Side-chain swaps in a nanobody against a Legionellales UPF0250 protein

The target was NCTC12239_01719, a small UPF0250 protein from Legionellales. The site lay mostly on its beta strands, where hydrophobic side chains mix with lysines, and extended into neighbouring loops.

Target sequence: MTKKSIIEFPCDFPVKIIGINSDVFLEEIRIIVNQHFPDFNHDNLTHKLSEKSSYLAITVTVCAINQEMLDSFYQDLTKHPDVKMVL

Starting nanobody: EVQLVESGGGLVQPGGSLRLSCAASGFSFHDLNLIGWVRRAPGKGEELVARILPVFDLTSYADSVKGRFTISADISKNTAYLQMNSLRVEDTAVYYCAKARGFGGSDDPSSYYWGQGTLVTVSS

Co-folded model of the target and the binder:
């Protein structure tokens, strides 16, 4: 779990989600993001493929109102079978 | 067998620069392998100062070194680098190349395999 010392909420928090590049991976991550941050602006989601296209790196900047919100988000991300790293 | 071999440490004056190298074997920078630099100074704990995920060129830095240190990787040589600029006396430490033990992105230095270390001394 990534925890910042002395975080003042609400704050914008960048999260990088690295996983297996399946046909559905990006959409499944968007669903998790919306479940935890219903007001998330999808224009703030960027992604990048690895050179061999085996992995996808997704970057979202989420507006967290407390630590519990971030922790819950991270837990759901790490439960996803295709998510390999959350940075 | 995972091996990490550091080089490039030495004595430098405050404000100076050094470049550390980490030659890695037993795994490939083309895969999801998180590489970092941990430093240890006498009387202080261990600090992960920089990390890179080479396959994506994704980097992060501790606040203490942000703007002064740059981590990079040459995937074809399986080698990571730490460019240390504007060095300060408090940067004096043994610097270890480190590889995360799994796919995790923990900031905890104990979750990493460590190399042998290279001494950096910043002194007038």

All structures and binding effects described here came from computation, not experiment. Residues are numbered sequentially along each chain, without an antibody numbering scheme. Every swap was made in the nanobody, whose binding loops are CDR1, CDR2 and CDR3. Each design was built on the running best and compared with it, and swaps were carried forward only where stated.

The first design, Phe56Tyr in CDR2, sent computed binding down sharply. Phe56 had rested against target Ile18, Lys48 to Ser50 and Tyr55 to Ala57, whereas the variant could not be placed reliably. The added hydroxyl may have been hard to accommodate in such close quarters.

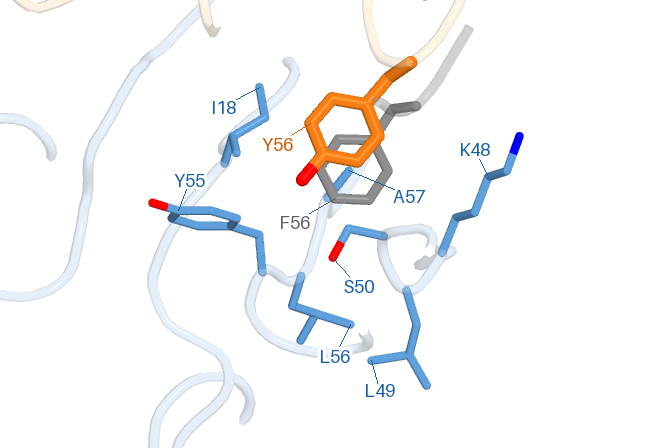
Phe56Tyr is shown with the old side chain in gray, the new one in orange and target residues, including Ile18, Lys48 and Tyr55, in blue. In every panel, a dashed line is a polar contact in that particular model; the text counts only contacts that most of the models share.

With Leu32Arg in CDR1 and Leu58Lys in CDR2, the modelled interface deteriorated severely. Leu32 had touched target Ile18, Tyr55 and Lys84, and Leu58 had touched target Lys16. No convincing arrangement remained, perhaps because both swaps put positive charge beside lysines.

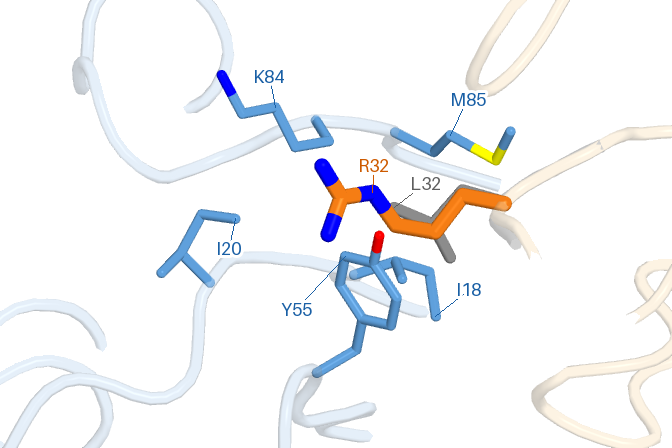
Leu32Arg is overlaid on the earlier pose near target Ile18, Tyr55 and Lys84.

Phe103Leu and Gly105Pro, both in CDR3, left computed binding about level. Leucine kept the ring's contacts with target Lys84 and Met85. Proline made no lasting contact, but glycine had only grazed target Thr2 and Leu87, so there was probably little to lose.

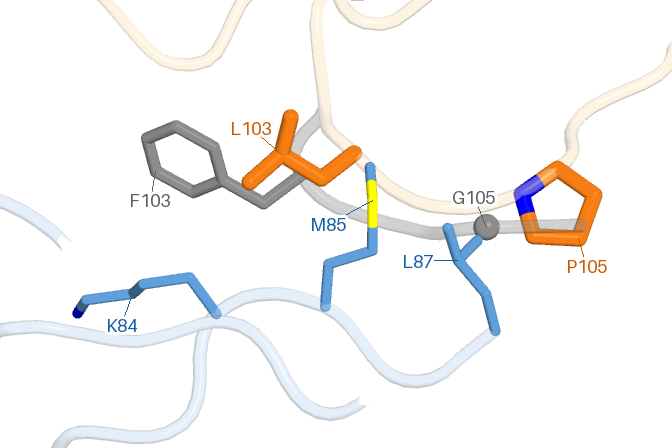
Phe103Leu and Gly105Pro appear beside target Lys84, Met85 and Leu87.

Arg51Phe in CDR2 underperformed in silico. The ring settled against target Leu87, which arginine had only brushed, and nanobody Leu32 gained contact with target Met85. These added contacts did not explain the decline.

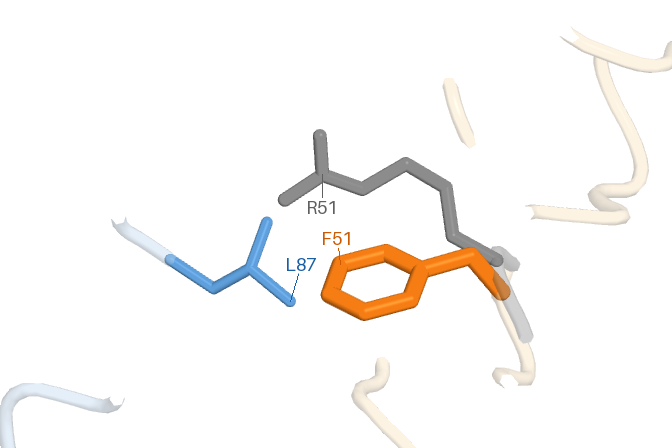
Arg51Phe is drawn next to target Leu87.

Pairing His30Tyr in CDR1 with Phe103Val had a roughly neutral predicted effect. Tyrosine leaned on target Lys52, where histidine had skimmed Glu51 and Tyr55. Valine held on to target Lys84 but lost Met85. A gain and a loss may have cancelled, or neither mattered much.

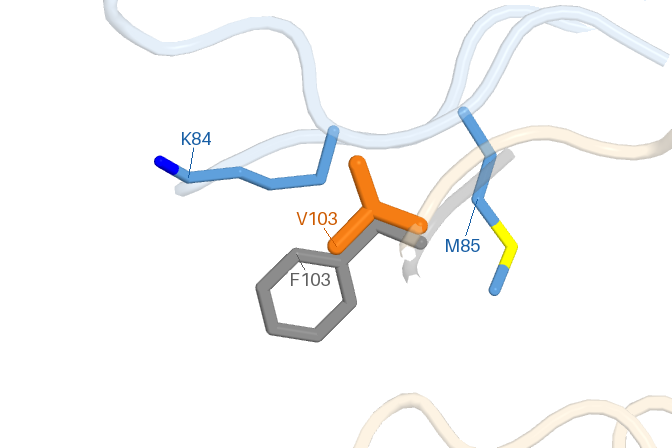
Phe103Val is shown with target Lys84 and Met85.

Leu32Phe and Asn33Asp in CDR1 drove computed binding far down. Leu32 had fitted among target Ile18, Tyr55 and Lys84, with Asn33 just reaching target Met85, but the variant had no dependable pose. Either crowding by the ring or a charge near methionine could have been responsible.

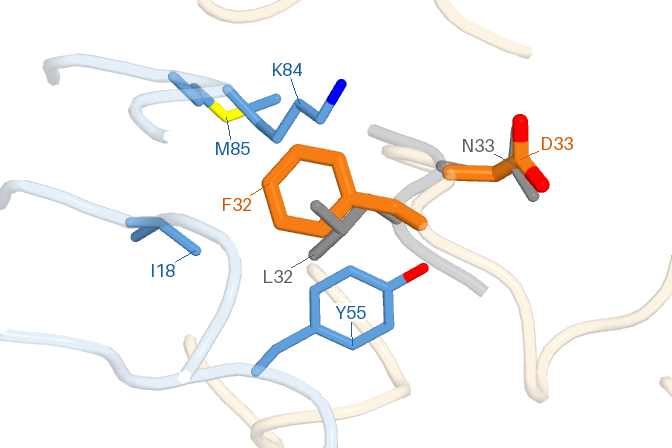
Leu32Phe and Asn33Asp appear with target Ile18, Tyr55, Lys84 and Met85.

With Leu58Tyr and Phe103Tyr, the modelled interface improved, and this design became the running best. Leu58 had reached only Lys16 on the target, while Tyr58 also covered Ile18, Lys48 and Ala57. Tyr103 kept the existing contacts with target Lys84 and Met85. A broad ring can lie against both hydrophobic residues and the carbon stems of lysines, which made position 58 a plausible source of the gain, though the swaps were not separated.

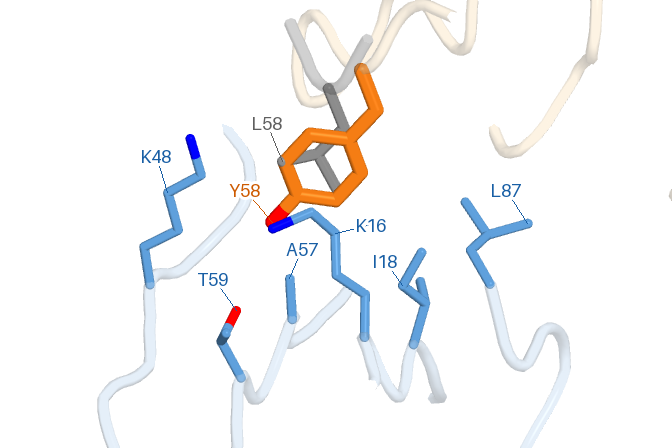
Leu58Tyr is drawn among target residues including Lys16, Ile18, Lys48 and Ala57.

The predicted effect of Leu32Phe with Tyr58Asp was strongly negative. Both old side chains had touched target Ile18 and residues around it, and without them the nanobody could not be positioned with confidence. Aspartate offered little packing surface, however suitable its charge looked near lysines, but the ring at 32 could also have been at fault.

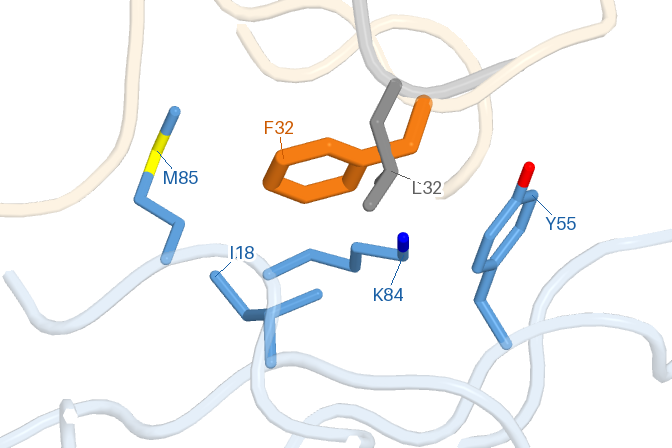
Leu32Phe is shown near target Ile18, Tyr55, Lys84 and Met85.

Phe56Tyr, this time with Asp107Leu in CDR3, underperformed in silico. Tyr56 hydrogen-bonded to the target backbone at Lys48, Ser50, Tyr55 and Ala57 but stopped packing against Tyr55 and Leu56. Leu107 met target Thr2 more fully than aspartate had. The nanobody shifted, bringing its Tyr103 to target Thr78 and Val83 while its His30, Asp31 and Tyr58 lost target Lys52, Tyr55 and Ile18, respectively. The new hydrogen bonds apparently did not repay those losses.

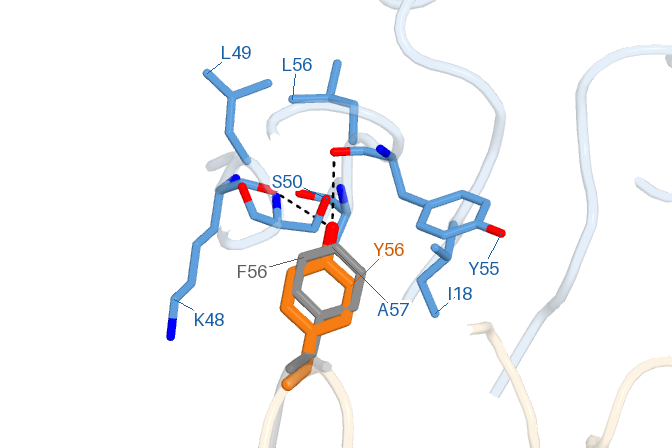
Phe56Tyr appears with target Ile18, Lys48 to Ser50 and Tyr55 to Ala57.

Val55Ala in CDR2 and Tyr103Arg sent computed binding up, and both joined the running best. Position 55 stayed peripheral, brushing target Ser50 and Glu51 instead of Ser50 and Tyr55. Arg103 kept target Lys84 and gave up Met85. These contacts offered no clear reason for the gain.

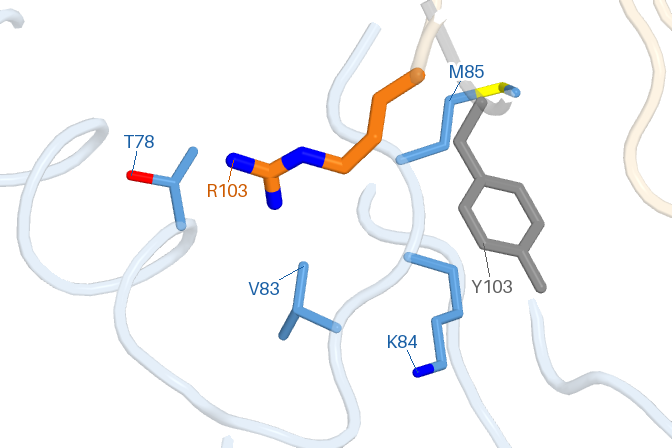
Tyr103Arg is drawn beside target Thr78, Val83, Lys84 and Met85.

After His30Lys and Asp31Phe in CDR1, the modelled interface deteriorated. In the running best, His30 had hydrogen-bonded to target Glu51 and rested on Lys52, and Asp31 had hydrogen-bonded to target Tyr55. Both bonds vanished: Lys30 sat near the like charge of target Lys52, and Phe31 hardly reached Tyr55. Nanobody Phe56 also lost target Leu56. This edge seemed to prefer matched polar partners.

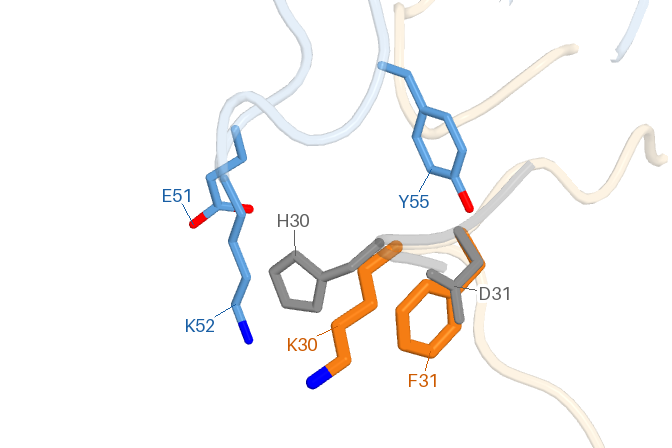
His30Lys and Asp31Phe are shown with target Glu51, Lys52 and Tyr55.

Ser106Tyr in CDR3 outperformed the running best in silico and was carried forward. Serine had made only glancing contact with target Met1, whereas tyrosine lay against Met85 and Leu87 on the target's last strand. As the only swap, it earned the credit, probably by covering those hydrophobic side chains.

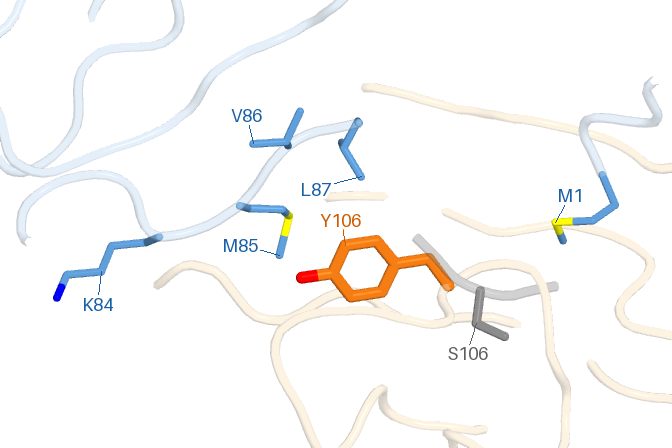
Ser106Tyr appears with target Met1 and Lys84 to Leu87.

Arg103Ser with Tyr106Ser had a negative predicted effect. In the running best, Arg103 had hydrogen-bonded to the target backbone at Thr78 and Val83, while the much shorter serine only skimmed Lys84 and Met85. Ser106 gave up the packing against target Met85 and Leu87. Both losses may have contributed.

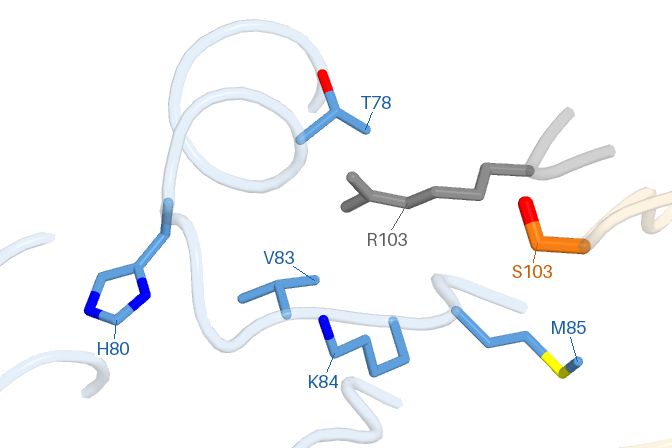
Arg103Ser is drawn with target residues including Thr78, Val83 and Lys84.

Tyr58Gly alone brought computed binding down steeply. Removing the side chain erased its contacts with target Lys16, Ile18, Lys48 and Ala57, and nanobody Asp31 and Leu53 lost target Tyr55 and Met85, respectively. Gains elsewhere, including backbone hydrogen bonds to target Glu51 and Val86, did not compensate. The ring appeared to be an anchor, although glycine may also have loosened the loop.

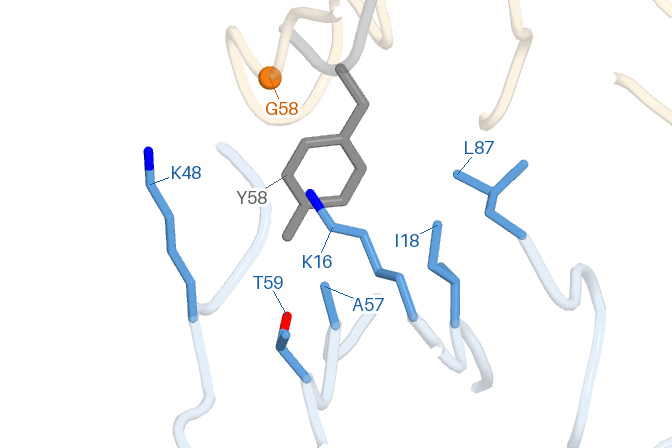
Tyr58Gly is shown among target residues including Lys16, Ile18, Lys48 and Ala57.

Leu34Trp in CDR1 made the modelled interface deteriorate. Leucine had only grazed target Met85 and Leu87. Tryptophan pressed against Leu87, but nanobody Tyr106 lost both of those residues and Tyr58 lost target Ala57. The bulky ring seemed to compete for a patch that was already occupied.

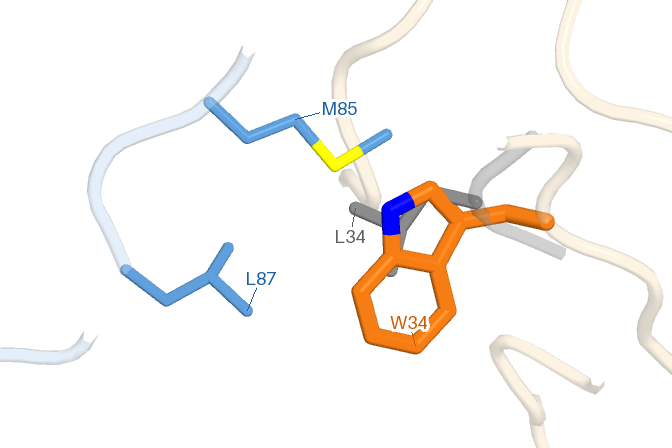
Leu34Trp appears beside target Met85 and Leu87.

The design with His30Tyr and Asp107Tyr underperformed heavily in silico. Tyr30 still touched target Lys52 but lacked the hydrogen bond to Glu51, and Tyr107 lost aspartate's faint contact with target Thr2. Nanobody Arg103 gained packing against target Thr78, while Tyr106 lost target Met85. Since His30Tyr had been tolerated in an earlier pairing, these changes only partly explained so large a drop.

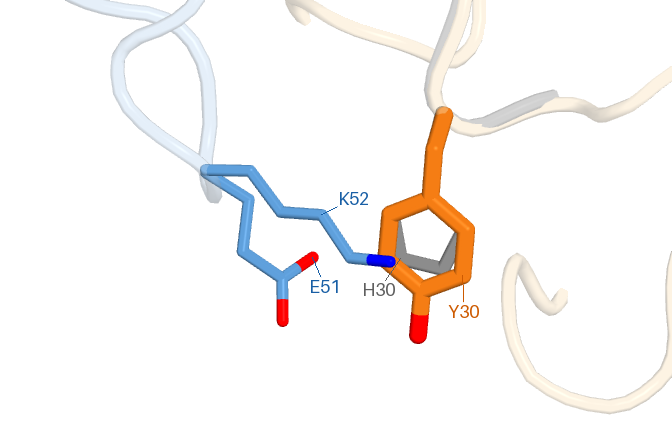
His30Tyr is drawn near target Glu51 and Lys52.

With Tyr58Ile and Arg103Phe, computed binding went down. Isoleucine, like the starting leucine, reached only Lys16 on the target. Phe103 lay against target Thr78, Lys84 and Met85, but its side chain could not supply arginine's hydrogen bonds. Either change could have accounted for the decline.

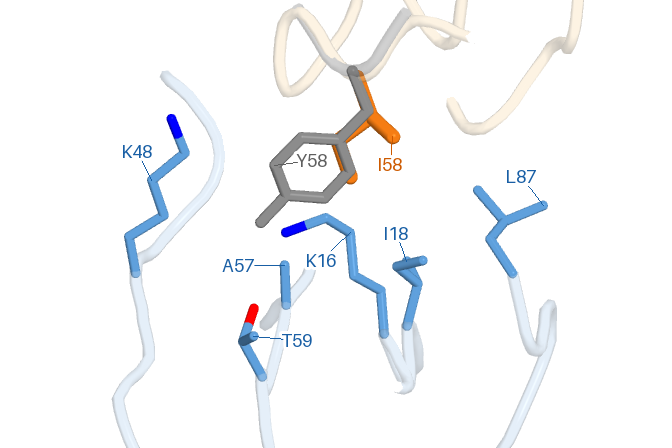
Tyr58Ile is shown with target residues including Lys16, Ile18, Lys48 and Ala57.

The predicted effect of Asp107Lys was negative. Lysine formed a salt bridge with target Asp71, where aspartate had merely brushed target Thr2. The contacts left this result unexplained, though exposed salt bridges often contribute little.

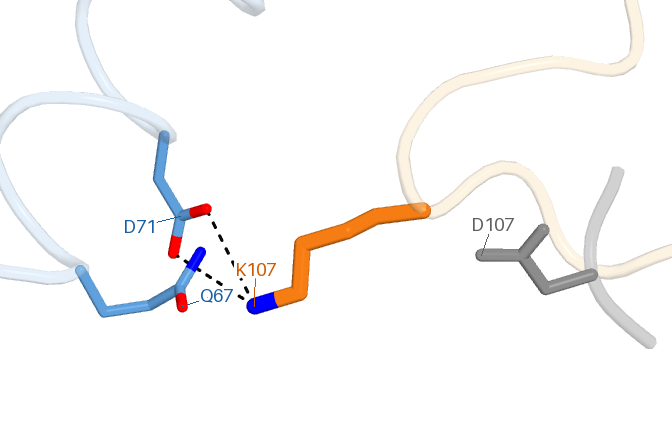
Asp107Lys appears near target Gln67 and Asp71, with the old nanobody overlaid on the new pose.

The best design overall carried Val55Ala, Leu58Tyr, Phe103Arg and Ser106Tyr. It far outperformed the starting nanobody in silico, and its interface was predicted with confidence.

Final nanobody: EVQLVESGGGLVQPGGSLRLSCAASGFSFHDLNLIGWVRRAPGKGEELVARILPAFDYTSYADSVKGRFTISADISKNTAYLQMNSLRVEDTAVYYCAKARGRGGYDDPSSYYWGQGTLVTVSS

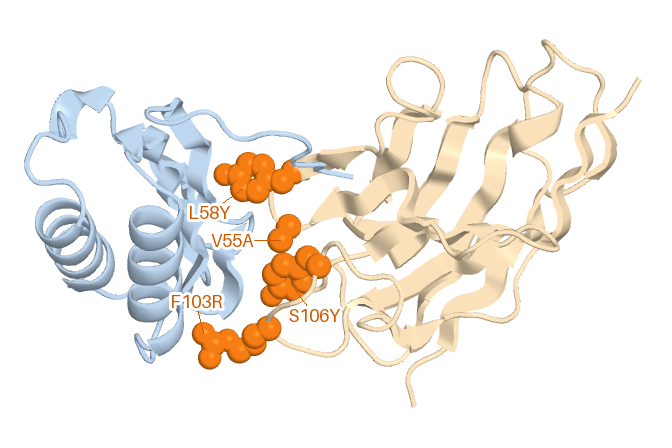
The whole final complex is shown with the target in pale blue, the nanobody in pale orange and the side chains that differ from the start as orange spheres.

The predictions favoured a hydrophobic core around target Ile18, built from nanobody Leu32, Leu53, Phe56 and Tyr58. Position 56 did better with phenylalanine than tyrosine, and position 58 did best with a broad ring spanning target Lys16 and Lys48. Another aromatic, Tyr106, covered target Met85 and Leu87. Around this core, the favoured design used polar side chains: His30 and Asp31 hydrogen-bonded to target Glu51 and Tyr55, and the long Arg103, which arrived together with Ala55, reached the target backbone at Thr78 and Val83.

The predictions disfavoured designs with a small or charged residue at nanobody position 58, or with arginine or phenylalanine at 32, although most of that evidence came from paired swaps. They also argued against the rings tried at 34 and 51, and every design that replaced Asp107 fell behind. An added contact alone was no guarantee of better computed binding, especially when it came at the expense of existing ones.